# Nanobody design against an Ectobacillus DUF4829 domain-containing protein

Target, the DUF4829 domain-containing protein (possibly a single domain of it): MIRFVLTVAVYTWFTIPVAAQELTPSLIIEKEMKYLNTHNYLKYSSLWTKAMQNEVLFIHSPKDKNTIFNIKEASLVTEQELSVPQAMQHIPRLSKYISHFGSHNVQVRYVEVLYKVKQETNRQRNGENCFIQVFVKEQGTWRIAESVLVQKPILRTNAASR

Starting nanobody, numbered sequentially rather than by an antibody scheme: QVQLVESGGGSVQAGGSLRLSCAASGQIFSNSAMGWFRQAPGKEREGVAALFVSSGRTYYADSVKGRFTVSLDNAKNTVYLQMNSLKPEDTALYYCAALDLDAPPSADDDDYEYWGQGTQVTVSA

None of these binders was made or tested, so all structures and binding effects are predictions.

## CDR1 and CDR2

The first mutant, A33R, replaced a CDR1 alanine that only grazed target Leu42. Against the target, it made for a much worse predicted binder. No reliable binding pose emerged, perhaps because a long, charged arginine was hard to accommodate beside the leucine. The starting design remained the current lead.

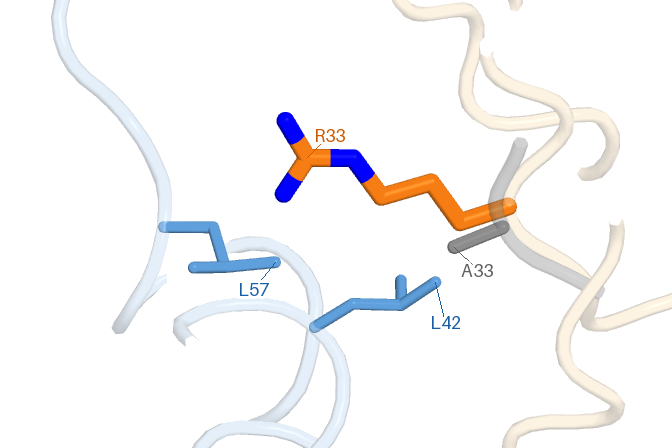
A33R near target Leu42 and Leu57, with the old side chain in gray, the new one in orange and target residues in blue. Throughout, dashed lines are the polar contacts of just the one model drawn; some don't hold up in repeat predictions, and the text doesn't count them.

F52L changed a CDR2 phenylalanine that lay against target Gln53, Asn54, Leu57 and Phe58. With leucine installed, the binder proved inferior in the model, and the change was dropped. Its placement was uncertain. Leucine is also hydrophobic, but it probably could not cover the same surface as a broad, flat ring.

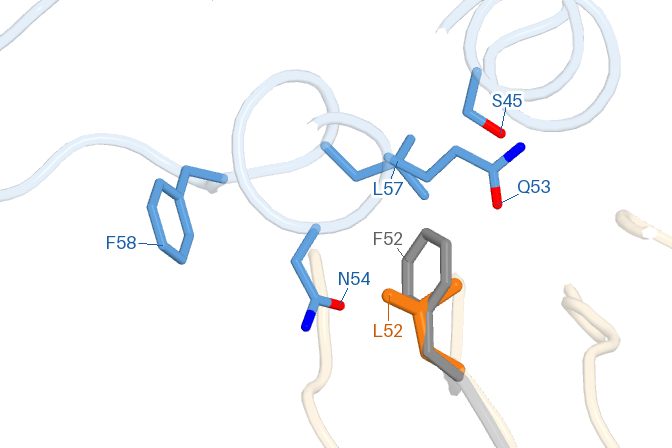
F52L with target Ser45, Gln53, Asn54, Leu57 and Phe58.

## CDR3 and the target's Tyr41 region

L101T/D102L/D110Y altered CDR3. Binder Leu101 had contacted target Ser45, Ser46 and Gln53, with backbone hydrogen bonds to Gln53 and Arg143. The backbone of binder Asp102 also bonded to that arginine, while binder Asp110 brushed target Lys43. For predicted binding, the combination was highly detrimental and was discarded. No dependable complex was found. Shortening the well-connected leucine was a plausible cause, though the changes could not be separated.

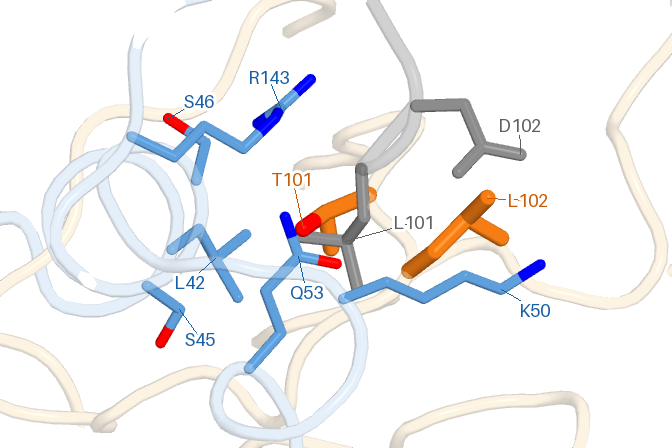
L101T and D102L, laid onto the earlier pose, near target Ser45, Ser46, Lys50, Gln53 and Arg143.

In A50I/L99V/A103K, the original CDR2 Ala50 had touched target Tyr41. In CDR3, Leu99 had rested on target Leu42 and Lys43, and the Ala103 backbone had bonded to target Arg143. When the binder took on these changes, its modelled engagement was enhanced, and this mutant became the current lead.

Binder Ile50 reached target Tyr41, Leu42, Leu57 and Phe69. Binder Val99 kept only the Leu42 contact, and Lys103 made slight contact with target Arg143. Backbone hydrogen bonds from binder Trp36 and Ala49 to target Tyr41 disappeared, as did the one from binder Leu101 to target Arg143. Better filling of a hydrophobic patch by isoleucine may have outweighed these losses, but that change was never tried alone.

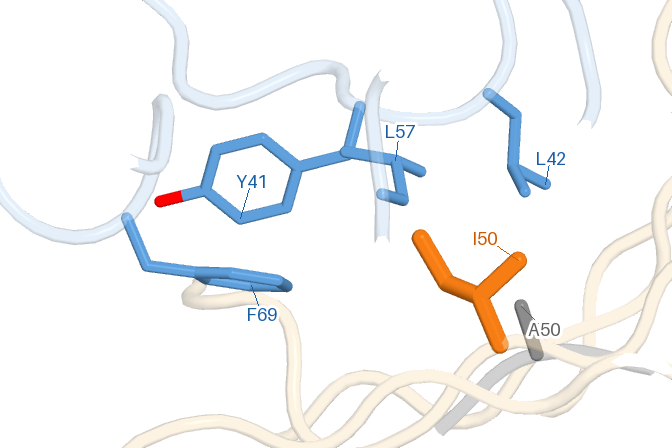
A50I with target Tyr41, Leu42, Leu57 and Phe69.

## CDR2 and the middle of CDR3

F52S/T58S/A107D changed binder Phe52, now resting on target Ser45, Gln53, Asn54 and Leu57, along with Thr58, which skimmed target Phe58, and Ala107, whose backbone bonded to target Lys31. According to the model, the set greatly diminished binding, and it was not kept. The mutant could not be placed with confidence. Losing the aromatic ring was a likely contributor, given the F52L result.

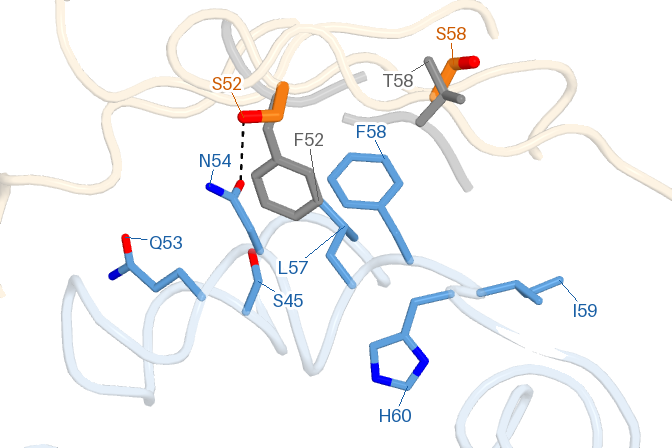
F52S and T58S near target Gln53, Asn54, Leu57 and Phe58.

Next came G35N/D102P/S106P. Binder Gly35 had lightly touched target Leu42, Asp102 now formed a salt bridge with target Lys50, and Ser106 lay at the fringe of target Leu23 and Lys31. Under these changes, predicted affinity moved sharply downward, so the current lead stood. There was no trustworthy pose to inspect. The prolines could have distorted CDR3, one of them removed the bridging charge, and asparagine may have crowded the glycine's position.

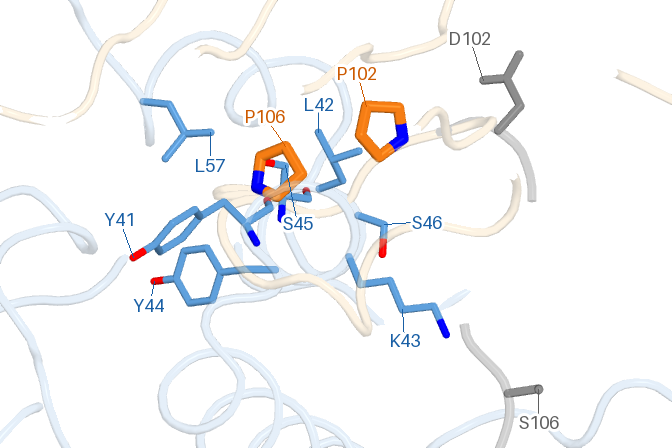
D102P and S106P, laid onto the earlier pose, with target residues Tyr41 through Ser46 and Leu57.

F52R/S55D/R57S reworked CDR2. Besides the Phe52 ring, it replaced binder Ser55, hydrogen-bonded to target Asn54, and binder Arg57, which paired with target Glu55 and leaned on target Phe58. These changes made for a far poorer binder in the prediction and were rejected. The binding mode was unresolved. Removing both the ring and the salt bridge probably left the loop with little to hold it.

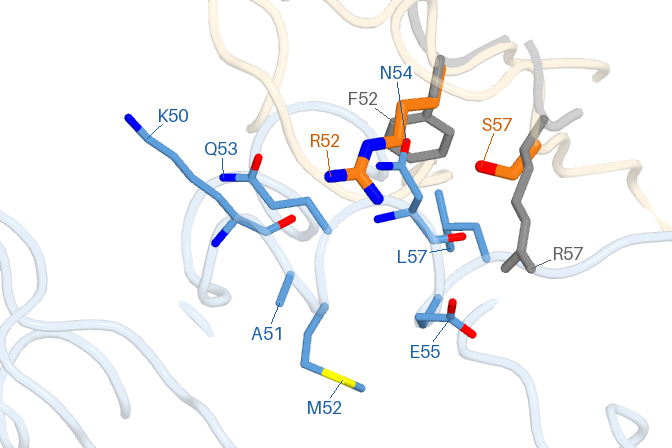
F52R and R57S, laid onto the earlier pose, near target Gln53, Asn54, Glu55 and Leu57.

S106G removed the binder serine side chain at the edge of target Leu23 and Lys31. With glycine installed, the computed binder proved roughly equivalent, and the current lead kept serine. Glycine grazed the same residues. Binder Phe52 regained contact with target Phe58, while binder Ala107 lost its bond to target Lys31 and binder Tyr112 stopped resting on target Ser46. The serine side chain apparently contributed little.

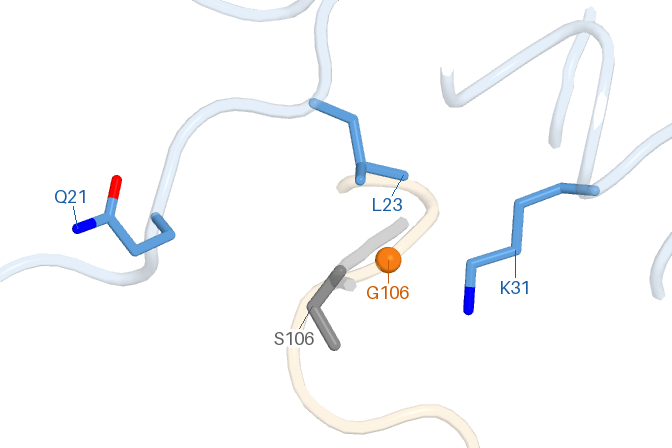
S106G beside target Gln21, Leu23 and Lys31.

R57L changed only the binder arginine that engaged target Glu55 and Phe58. For modelled binding, this was severely detrimental, and arginine stayed. No convincing pose was obtained. Leucine could in principle lie against a phenylalanine but cannot pair with glutamate, which suggested that the arginine's charge and reach mattered.

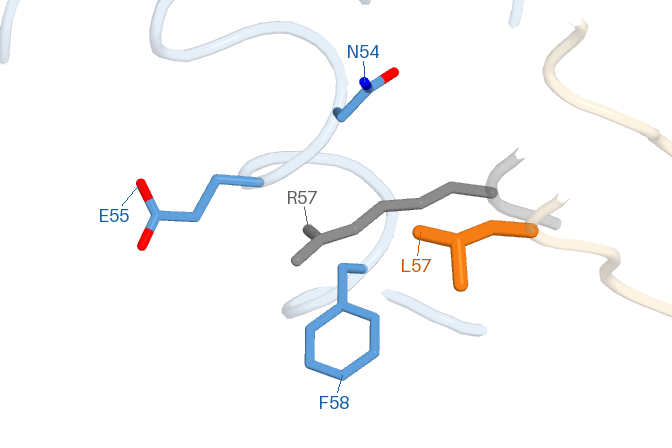
R57L with target Asn54, Glu55 and Phe58.

## The second half of CDR3, and CDR1

In P105Y/A107Y/Y112Q, binder Pro105 had sat against target Leu47, and the Ala107 backbone had bonded to target Lys31. Binder Tyr112 had touched target Lys43 and Ser46, hydrogen-bonding to the serine. Once the binder took on these changes, its expected engagement was impaired, and they were set aside.

Binder Tyr105 found no lasting partner, Tyr107 met target Val18, and Gln112 contacted and hydrogen-bonded to target Lys43. Binder Val99 gained contact with that lysine, and Leu101 recovered its bond to target Arg143. However, binder Pro104 left target Thr141, and Glu113 lost its salt bridge to target Lys43. The bulky tyrosines may have unseated the proline-containing stretch of the loop.

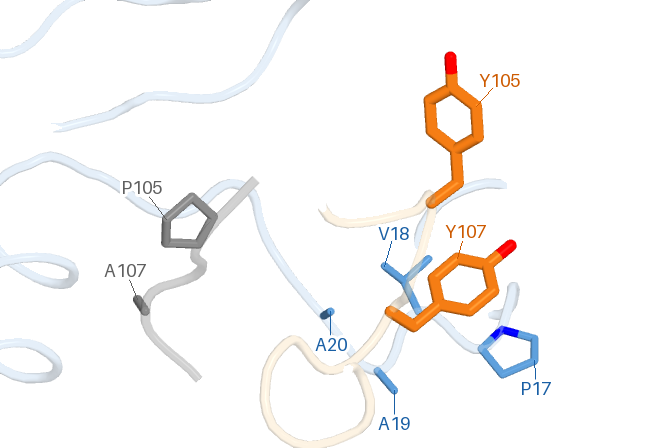
P105Y and A107Y, with the old binder laid onto the new pose, near target Pro17, Val18, Ala19 and Ala20.

F29S/M34Y involved two CDR1 residues. Phe29 had no persistent target contact, and Met34 only brushed target Leu42. From what the model said, the pair likely enhanced binding, and it was carried into the current lead. Binder Ser29 still had no steady partner, and Tyr34 was as marginal as the methionine. The contacts did not explain the gain, though an effect on loop shape was possible.

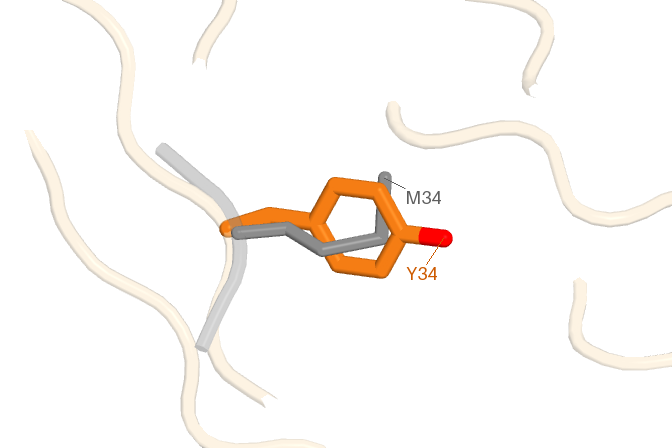
M34Y, with no target residue close enough to be drawn.

Y112V replaced the binder tyrosine that contacted target Lys43 and hydrogen-bonded to target Ser46. Under this change, predicted affinity hardly moved, and it was not adopted. Valine kept the lysine contact but lost the serine, so the ring and its hydroxyl seemed dispensable.

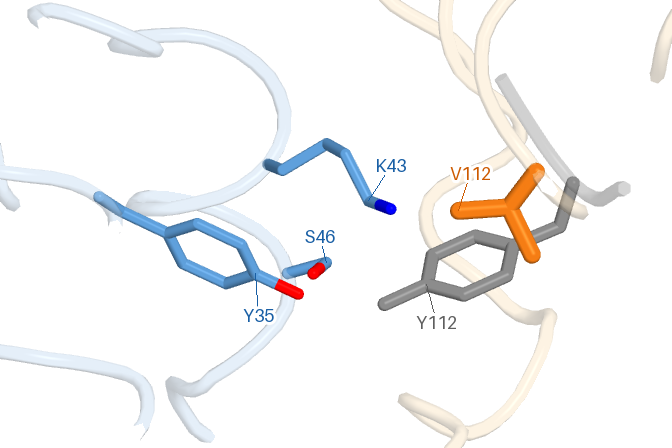
Y112V near target Tyr35, Lys43 and Ser46.

## Around target Lys43, Ser46 and Gln53

L101H/S106L/E113D changed three CDR3 residues. Leu101 had been nestled among target Ser45, Ser46 and Gln53, with a backbone bond to the last, and Ser106 had skirted target Leu23 and Lys31. Glu113 had hydrogen-bonded to target Asn40 and touched target Lys43. The set made for a much weaker predicted binder and was abandoned. Its pose was unreliable. A polar histidine ring may have fitted the leucine's site poorly, though either other change could have contributed.

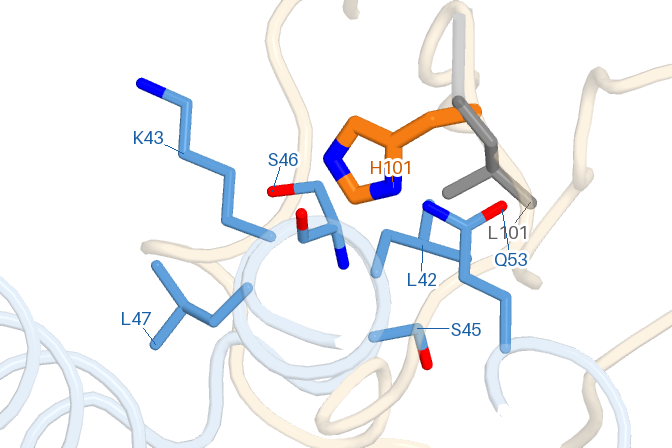
L101H, laid onto the earlier pose, among target Leu42, Ser45, Ser46 and Gln53.

S55D/P105G/Y112D replaced binder Ser55, bonded to target Asn54, Pro105, against target Leu47, and Tyr112, beside target Lys43 and Ser46. With these installed, the binder proved inferior in the calculation, leaving the current lead unchanged. Binder Asp55 preserved the Asn54 contacts, and Asp112 formed a salt bridge with target Lys43. Binder Gly105 lost target Leu47 and merely grazed Leu23. Since position 112 had tolerated valine, losing the proline's contact and rigidity was a reasonable suspect, although the added negative charges could also have played a part.

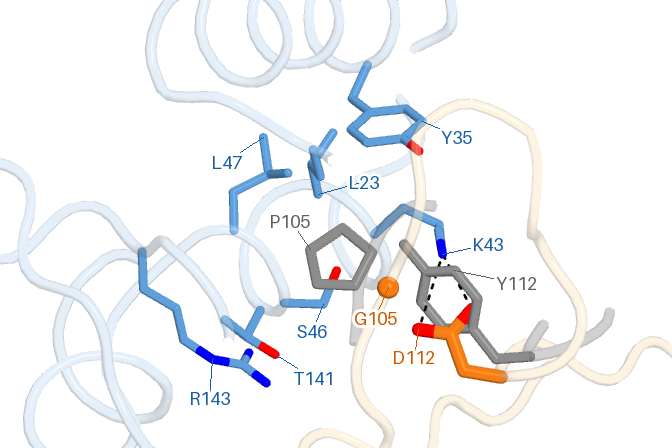
Y112D and P105G near target Leu23, Lys43, Ser46 and Leu47.

R57S/L101G/E113D altered the binder arginine paired with target Glu55, the leucine beside target Ser45, Ser46 and Gln53, and the glutamate bonded to target Asn40. For predicted binding, this was strongly detrimental, and none of it was retained. The model did not settle on a complex. Given R57L, losing the arginine might have been enough, and glycine would also have emptied the leucine's site.

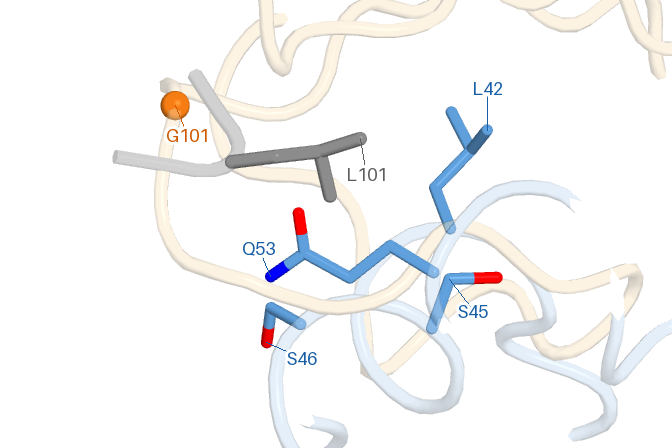
L101G, laid onto the earlier pose, with target Leu42, Ser45, Ser46 and Gln53.

E113L changed that same binder glutamate, which bonded to target Asn40 and lay along Lys43. When the binder took on leucine, its computed engagement was enhanced, making this mutant the current lead.

Binder Leu113 gave up the hydrogen bond and rested on target Leu42 and Lys43. Binder Asp109 gained contact with target Tyr35, and the Asp111 backbone bonded to target Lys43. Binder Ile50 lost target Leu42, while Tyr112 lost its Lys43 contact and its bond to target Ser46. Lysine has a long hydrocarbon stem, so together with the neighbouring leucine it probably offered a surface better suited to a nonpolar side chain than to an acid.

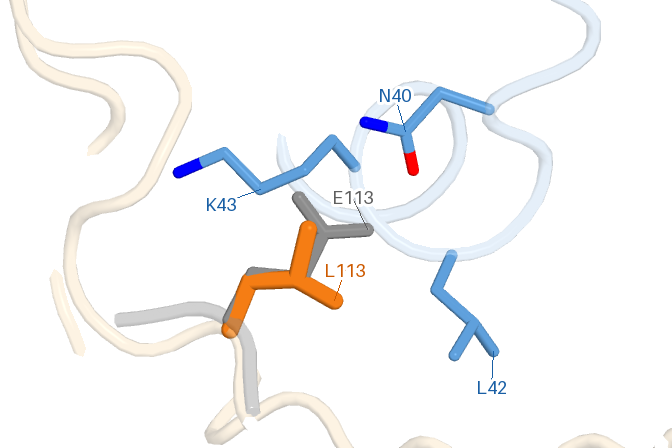
E113L with target Asn40, Leu42 and Lys43.

## The target's Asn54 and Tyr35 regions

F52T replaced the binder ring spanning target Ser45, Gln53, Asn54 and Leu57. The model indicated greatly diminished binding, and phenylalanine was retained. Threonine reached only target Asn54. Binder Tyr59 lost its contact with target Leu57 and its bond to the target's Asn54 backbone. CDR3 gained contacts with target Leu23 and Lys43 but lost one with Tyr35. The ring therefore seemed both to cover the target and to support neighbouring CDR2 contacts.

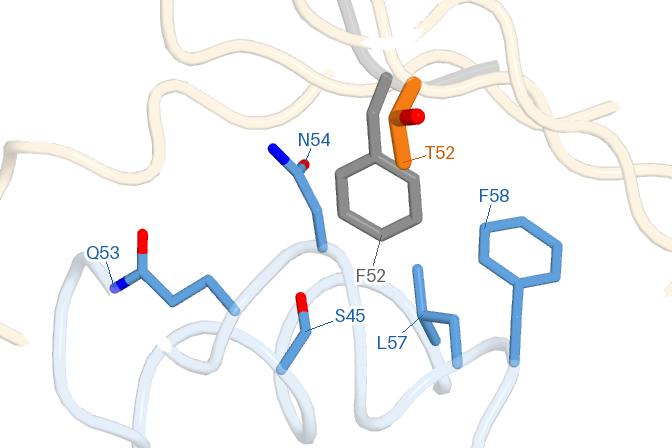
F52T with target Ser45, Gln53, Asn54, Leu57 and Phe58.

D102E/D109Q/L113I made three chemically modest changes. Binder Asp102 had paired with target Lys50, and Leu113 had touched target Leu42 and Lys43. Binder Asp109 had formed salt bridges with target Lys31 and Lys34 and a hydrogen bond with Tyr35. Under these changes, predicted affinity dropped steeply, and the current lead was kept.

The pose shifted. Binder Glu102 held its salt bridge, but Gln109 had no stable contact and Ile113 touched only target Leu42. Backbone bonds from binder Leu101 to target Gln53 and from binder Ala107 to target Lys31 vanished. Removing the charge between two lysines was a likely cause, though it was not isolated.

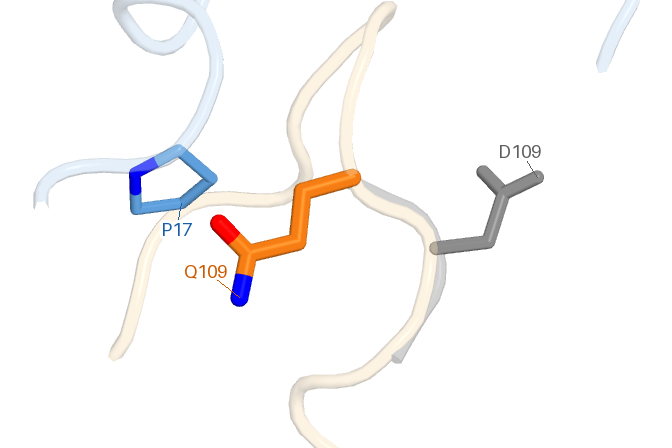
D109Q, with the old binder laid onto the new pose, near target Pro17.

## The complex as a whole

The best design carried F29S/M34Y/A50I/L99V/A103K/E113L. It was predicted to bind far better than the starting nanobody, with a confidently modelled interface.

Final sequence: QVQLVESGGGSVQAGGSLRLSCAASGQISSNSAYGWFRQAPGKEREGVAILFVSSGRTYYADSVKGRFTVSLDNAKNTVYLQMNSLKPEDTALYYCAAVDLDKPPSADDDDYLYWGQGTQVTVSA

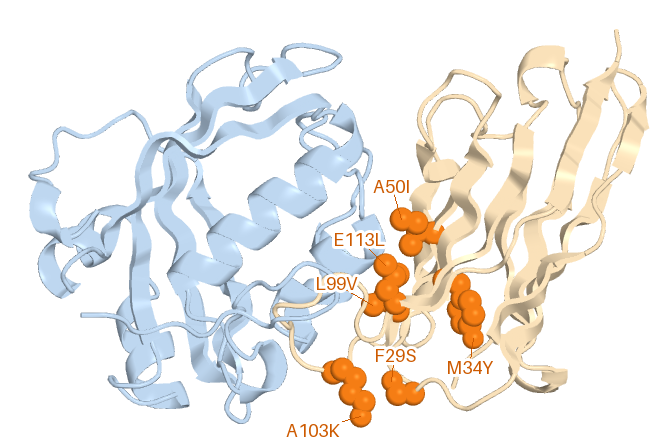
The final complex, with the target in pale blue, the binder in pale orange and side chains that differ from the start as orange spheres.

## What this target wants from a binder

Single changes gave the clearest evidence. The predictions favored an aromatic ring at binder position 52 over target Gln53, Asn54 and Leu57, an arginine at 57 facing target Glu55, and leucine rather than glutamate at 113 against target Leu42 and Lys43.

Less directly, combined changes favored a branched hydrophobic residue at 50 for target Tyr41, Leu57 and Phe69, leucine at 101 beside target Ser45, Ser46 and Gln53, and proline at 105 against target Leu47. They were also consistent with keeping acids at 102 and 109 opposite target Lys50 and the Lys31/Lys34 pair. Ser29 and Tyr34 in the binder were favored together, for reasons the contacts did not reveal.

Binder positions 106 and 112 each tolerated a smaller residue. The predictions argued against arginine at 33, shrinking the ring at 52 and removing the charge at 57. More tentatively, they disfavored adding prolines or bulky rings to the middle of CDR3.